# Designing a nanobody against a TfoX/Sxy family protein

The target was a TfoX/Sxy family protein from Phaeodactylibacter sp., possibly a single domain of it.

Target sequence: MEKNTTFANRENYLNYILGQLSELDNFTFRKMIGGIGFFRDELMFGAIIGGKLRFRASAACAEQCGTTSYLFDEWARQSCEVPENVIEDKAVLKSWAERSIALLERGKERA

Starting nanobody, numbered sequentially along the chain: EVQLVESGGGLVQAGGSLRLSCVASGITFRKRAFAWYRQPPGNERDWVATIVGSTSLYADSVKGRFTVSRDNAKNTLYLQMNSLEPEDTATYYCWDAGNKIWGQGTLVTVSS

Structure prediction before any mutation:
């Protein structure tokens, strides 16, 4: 048993993130190799990878954020780690998630 | 005021079944993340299952035996526990992740 129960337990971090996403509507999540994916319909707008929440970002933003993905290499290169101060504010977190979703929806329409 | 009240615990023989309920009040139940945790005697609370909408996830130790579900009209979360084992003995708590609120717990004792 760890003295500081930081996220040695992946599921407790997931439950924390789900609580912070309580203002976001219409998403699902599923366990994947290497992490947890968050979806609106079939568009993966976020993931927990390596114990950190990441959201899909524009190419310019993703380059500034860097990336460390083992099983989501292409997706992770198009994502940014969500800062802790954003995660802690449910309204701001919702705004970031909706921006990522909108980015993906625009890409889908152009394809 | 948000409140969660668990019920349905009791004494059951190994191999038996129980259905736990968690009634929520003071919140909009729909679309929120809820979880079941359990605290074995003398131990920390352990995660059991999570449900958001129609999506659920289970701890490996209960997968295939336990099912979490919800009835939005009754503001009630359920945990159906089948094929119970003595190791399932614990106080079971529901958890509202959005408000970070625990219920009072309901004791489940599984005898050999």

Every structure, and every gain, loss or tie described here, was computed rather than measured.

## 1. A33V

Carrying A33V, the binder formed a weaker predicted interaction with the target than the starting design did. Ala33, in CDR1, had rested against the target's helical Leu18. With valine there, no reliable pose emerged, so the new contacts were unknown. The two extra methyl groups may have crowded a close fit, and alanine was kept.

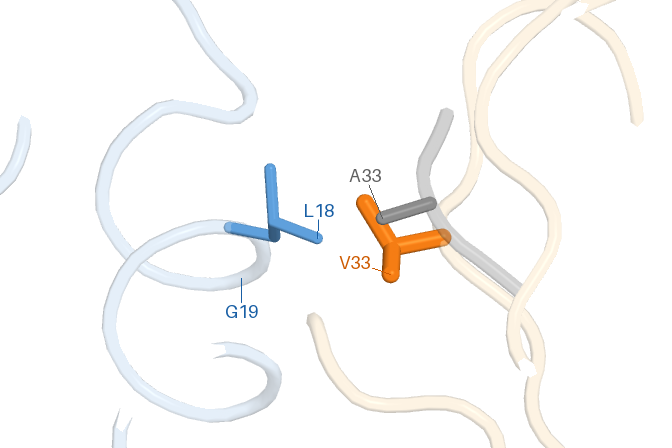
A33V beside the target's Leu18 and Gly19, with the old side chain in gray, the new one in orange and target residues in blue. Here and below, any dashes link polar atoms that lie close in one sampled model; the text goes by what most predictions agree on, which may be fewer bonds.

## 2. T55S

Bearing the T55S substitution, the binder was predicted to bind the target more strongly. Thr55, in CDR2, had leaned on Phe29 in a strand of the target. Serine preserved that contact and added a hydrogen bond to the Phe29 backbone. Shedding the methyl group probably let the hydroxyl approach the strand more favorably. This candidate became the best design so far.

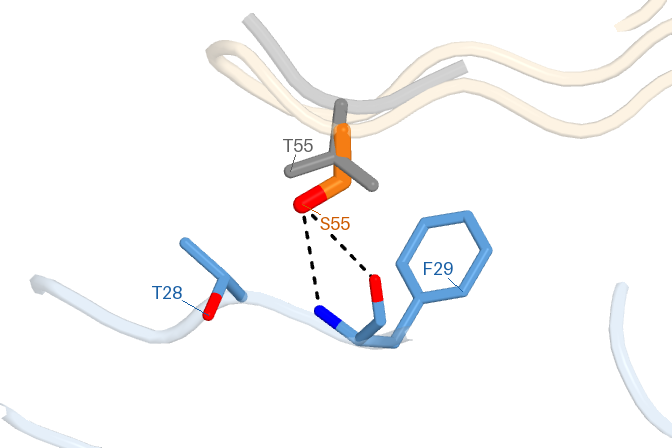
T55S with the target's Thr28 and Phe29.

## 3. S56Q + L57D

Once edited by S56Q + L57D, the binder was expected to bind less strongly than the best design so far. In CDR2, Ser56 had only grazed the target's Phe29, while Leu57 lay against its Phe29 and Lys31. The candidate could not be placed with confidence. Replacing a hydrophobic contact with a carboxylate was a plausible cause, even with a lysine nearby, but neither substitution was tested alone. Both were dropped.

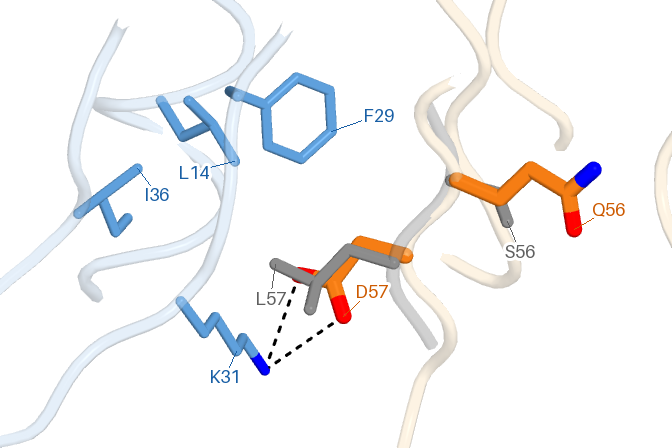
S56Q + L57D with the target's Leu14, Phe29, Lys31 and Ile36.

## 4. K31G

With K31G, the predicted interaction roughly matched that of the best design so far. The binder's Lys31, in CDR1, had touched the target's loop residue Asp25 and formed a salt bridge with it. Glycine made no lasting contact. The ion pair apparently contributed little, as is common where water competes for the charges. Lysine stayed, since nothing had been gained.

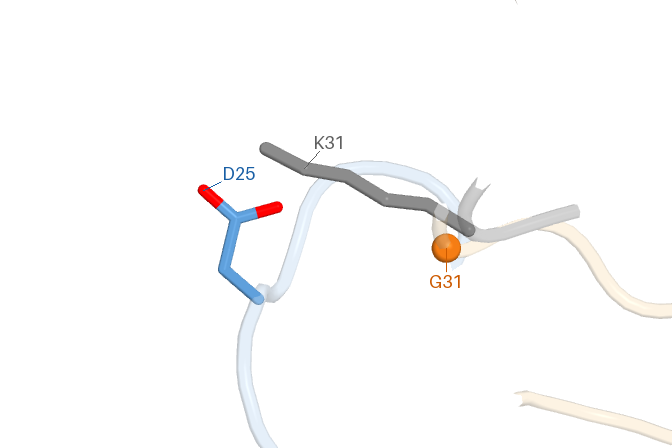
K31G with the target's Asp25.

## 5. K31Y

Bearing K31Y, the binder bound with essentially unchanged predicted strength. Tyrosine gave up the salt bridge but still lay against the target's Asp25, and the binder's Trp95 settled against the target's Asn15. Lysine, glycine and tyrosine had now fared alike, which suggested a tolerant position. The substitution was not adopted.

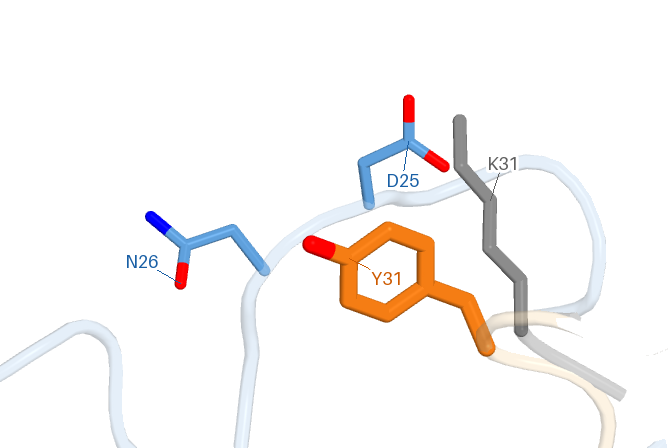
K31Y with the target's Asp25 and Asn26.

## 6. S55D

After the S55D substitution, the binder was predicted to bind far less strongly than the best design so far. Ser55 had supplied both a close contact with the target's Phe29 and a hydrogen bond to its backbone. The aspartate candidate had no dependable pose. A carboxylate cannot normally donate a hydrogen bond and is costly to shield from water, either of which could have mattered here. Serine was retained.

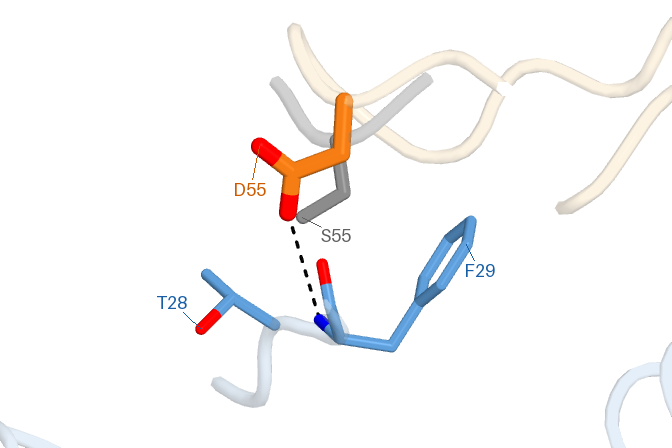
S55D with the target's Thr28 and Phe29.

## 7. V52G

Carrying V52G, the binder formed a much stronger predicted interaction than the best design so far. Val52, in CDR2, had been in contact with the target's Leu18 and Phe29, whereas glycine only brushed Phe29. The lost contacts did not explain the gain. Removing the side chain may have relieved crowding, or let the loop adopt a backbone shape unavailable to valine. This candidate, with T55S + V52G, became the best design so far.

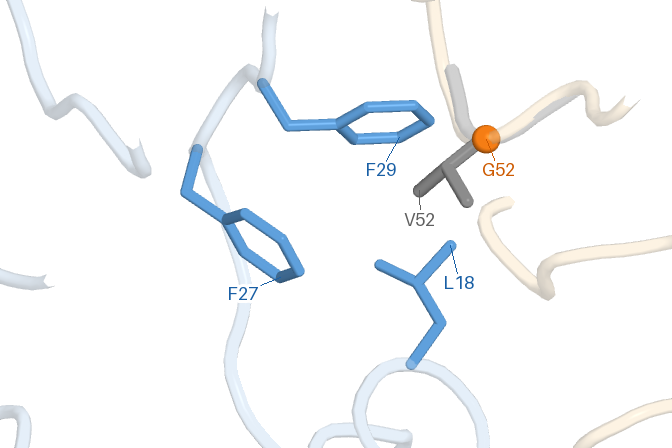
V52G with the target's Leu18, Phe27 and Phe29.

## 8. R32L + T50H

Bearing R32L + T50H, the binder was predicted to bind much less strongly. Arg32, in CDR1, had made only a glancing contact with the target's Ser22. Thr50, in CDR2, had hydrogen-bonded to the target's Asn15 and rested on its Phe29. No trustworthy pose was found for the candidate. A bulky imidazole in place of the well-connected threonine seemed the likelier problem, although the two effects could not be separated. Neither substitution was kept.

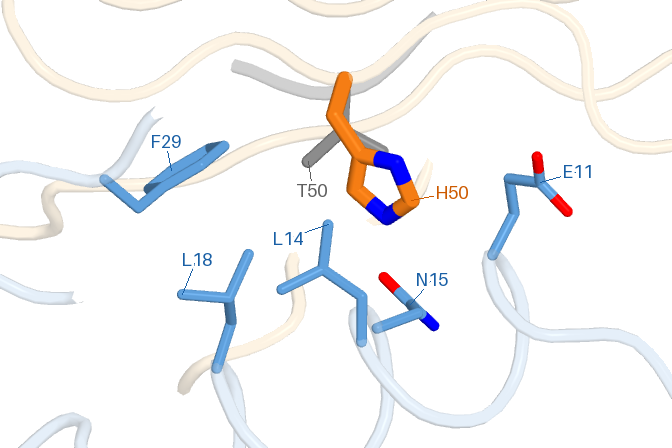
T50H with the target's Glu11, Leu14, Asn15, Leu18 and Phe29.

## 9. R32Y

Edited by R32Y, the binder was expected to bind about as strongly as the best design so far. Tyrosine made fuller contact with the target's Ser22 than arginine had, but an aromatic ring against a small polar loop residue apparently offered little. The tie showed that arginine was not essential, without establishing whether leucine would be tolerated. Arg32 remained.

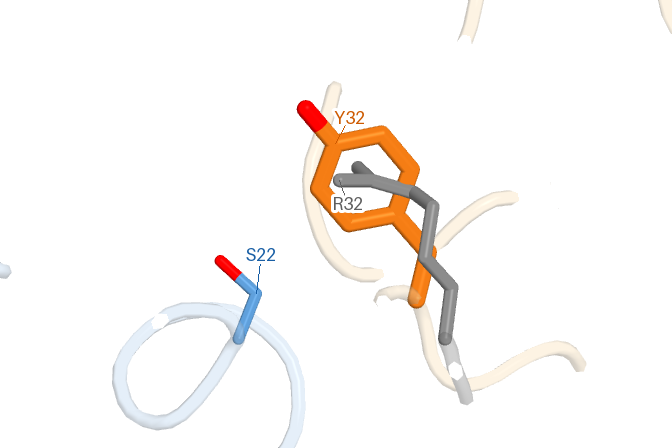
R32Y with the target's Ser22.

## 10. A33G

With A33G, the predicted interaction was far weaker than that of the best design so far. The methyl group of Ala33 had met the target's Leu18, and glycine left no persistent contact. Together with the valine result, this suggested a space that one methyl group filled well, though glycine could also have loosened the binder's backbone. Alanine was again kept.

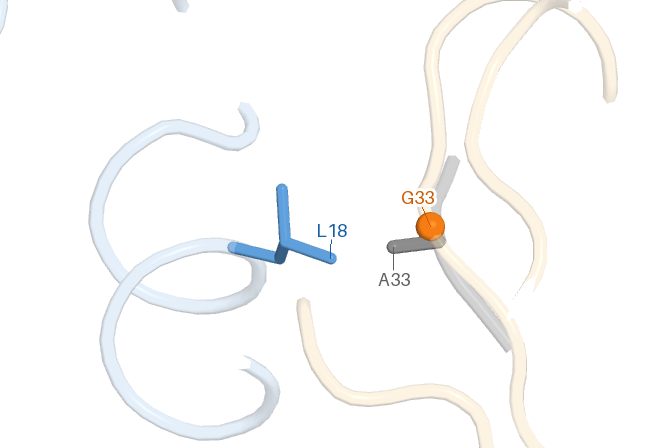
A33G with the target's Leu18.

## 11. S55N

Bearing the S55N substitution, the binder had a lower predicted binding strength. Like serine, asparagine touched the target's Phe29 and hydrogen-bonded to its backbone, and it also reached the target's Thr28. These contacts did not account for the decline. The larger amide may have fitted less comfortably than a compact hydroxyl, while its ability to donate a hydrogen bond may have spared it the heavier penalty seen with aspartate. Ser55 stayed.

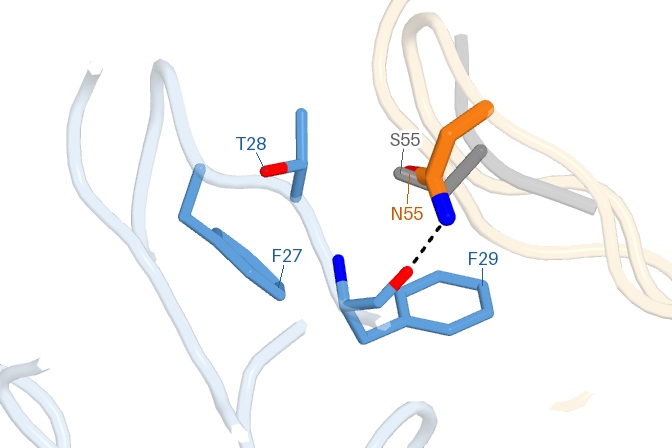
S55N with the target's Phe27, Thr28 and Phe29.

## 12. W95R

Once edited by W95R, the binder was predicted to bind far less strongly. Trp95, at the base of CDR3, had only skimmed the target's Asn15, and arginine made no consistent contact. The pose shifted, however. The binder's Gly98 lost its backbone hydrogen bond to the target's Lys90, and the binder's Lys100 lost both its contact with the target's Tyr16 and its hydrogen bond to Gln20. Tryptophan therefore seemed to matter mainly by holding CDR3 in place, and it was retained.

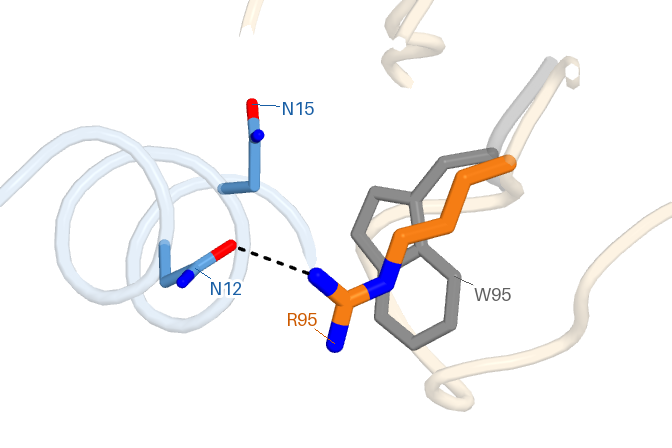
W95R with the target's Asn12 and Asn15.

## 13. S56T + G98A

Carrying S56T + G98A, the binder formed a stronger predicted interaction than the best design so far. Position 56, in CDR2, had no sustained contact with the target as either serine or threonine. Position 98, in CDR3, kept its backbone hydrogen bond to the target's Lys90. The contacts thus left the gain unexplained. Either substitution might have steadied its loop, but neither could be credited alone. Both were carried forward in the new best design so far.

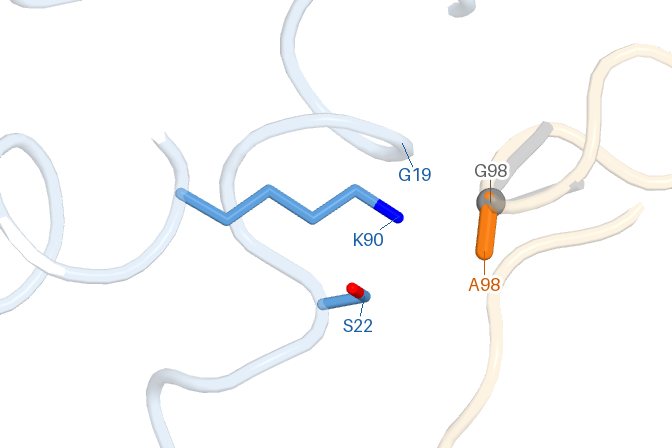
G98A with the target's Gly19, Ser22 and Lys90.

## 14. A33M + S55Y

Bearing A33M + S55Y, the binder was expected to bind much less strongly. The substitutions put large side chains where Ala33 had met the target's Leu18 and Ser55 had bonded to its Phe29 backbone. The resulting pose was too uncertain to interpret. Both positions had already disfavored larger residues, so crowding at either or both was plausible. The pair was discarded.

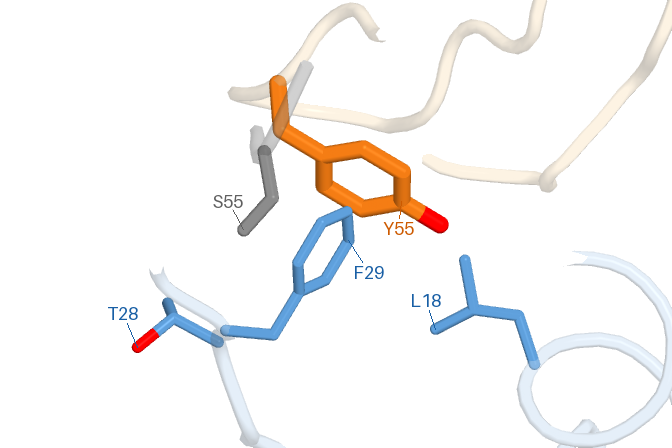
S55Y with the target's Leu18, Thr28 and Phe29.

## 15. S55N

When S55N was applied to the design that now included S56T + G98A, the binder was predicted to bind less strongly. Asparagine again preserved serine's contact and backbone hydrogen bond with the target's Phe29, and again added its Thr28. The repeated result supported a preference for serine that the contacts alone did not reveal. Serine was kept.

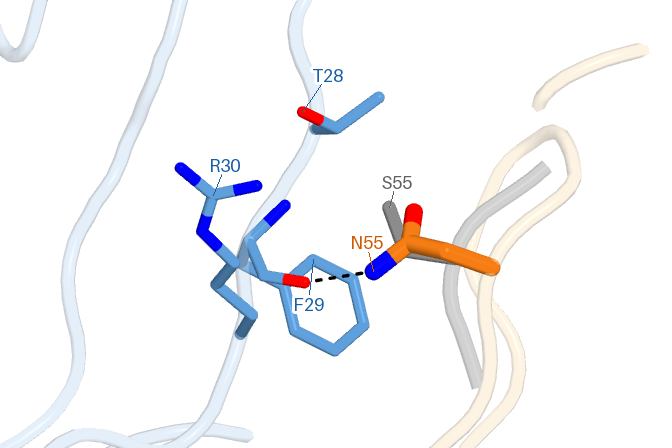
S55N with the target's Thr28, Phe29 and Arg30.

## 16. K31G

Carrying K31G on this same background, the binder about equaled the best design so far in predicted affinity. The salt bridge to the target's Asp25 disappeared, while the binder's Arg32 came to rest against the target's Ser22. That contact may have offset a small loss, or the salt bridge may simply have been dispensable. Lysine was left in place.

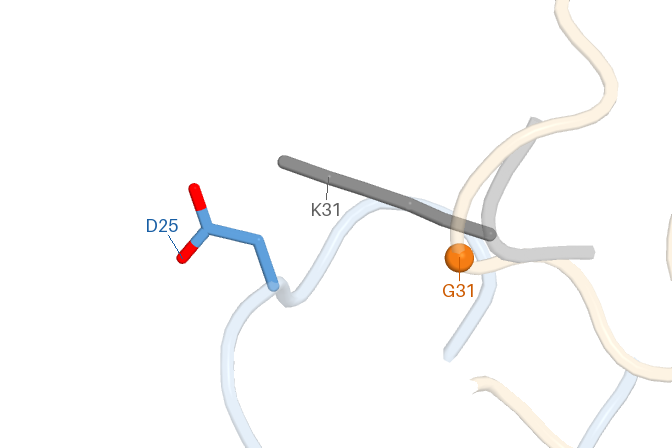
K31G with the target's Asp25.

## What the predictions favored

The best design overall was candidate 13, carrying V52G + T55S + S56T + G98A. It had a confidently modelled interface and was predicted to bind far more strongly than the starting nanobody.

Final sequence: EVQLVESGGGLVQAGGSLRLSCVASGITFRKRAFAWYRQPPGNERDWVATIGGSSTLYADSVKGRFTVSRDNAKNTLYLQMNSLEPEDTATYYCWDAANKIWGQGTLVTVSS

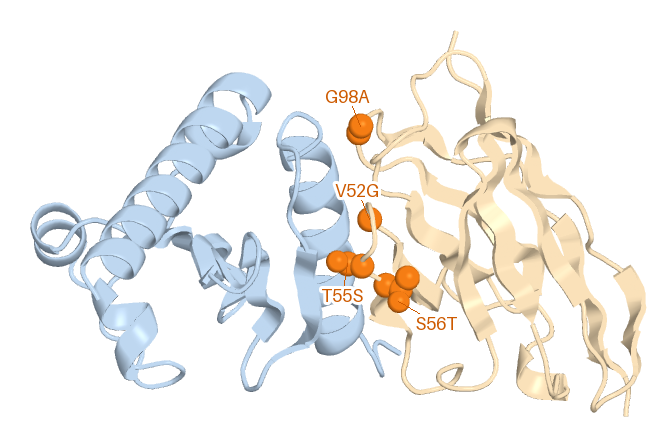
The final complex, with the target in pale blue, the binder in pale orange and side chains that differ from the start as orange spheres.

Around the target's Leu18 and Phe29, the predictions favored small binder residues: alanine at 33, glycine at 52 and serine at 55, hydrogen-bonded to the strand backbone. Valine and glycine both fared worse at 33, as did threonine, asparagine and especially aspartate at 55. The binder's Thr50 linked the target's Asn15 and Phe29, and its Leu57 lay along the target's Phe29, Arg30 and Lys31. A small polar residue at 50 and a hydrophobic one at 57 looked safest, although each was replaced only as part of a pair.

In CDR3, the predictions favored aromatic Trp95 over arginine, apparently to preserve the contacts of Ala98 with the target's Lys90 and of Lys100 with its Tyr16 and Gln20. Ala98 and Thr56 were supported only together. The framework also contributed, though it was never varied: Tyr37 hydrogen-bonded to the target's Asn12 and Asn15, Trp47 rested on its Glu11, and Asp60 formed a salt bridge with its Lys31.

Binder positions 31 and 32 tolerated the single substitutions tried but gained nothing from them. Overall, the predictions favored a close fit of small side chains at Leu18 and Phe29 with CDR3 held in place, and disfavored added bulk or negative charge against that patch.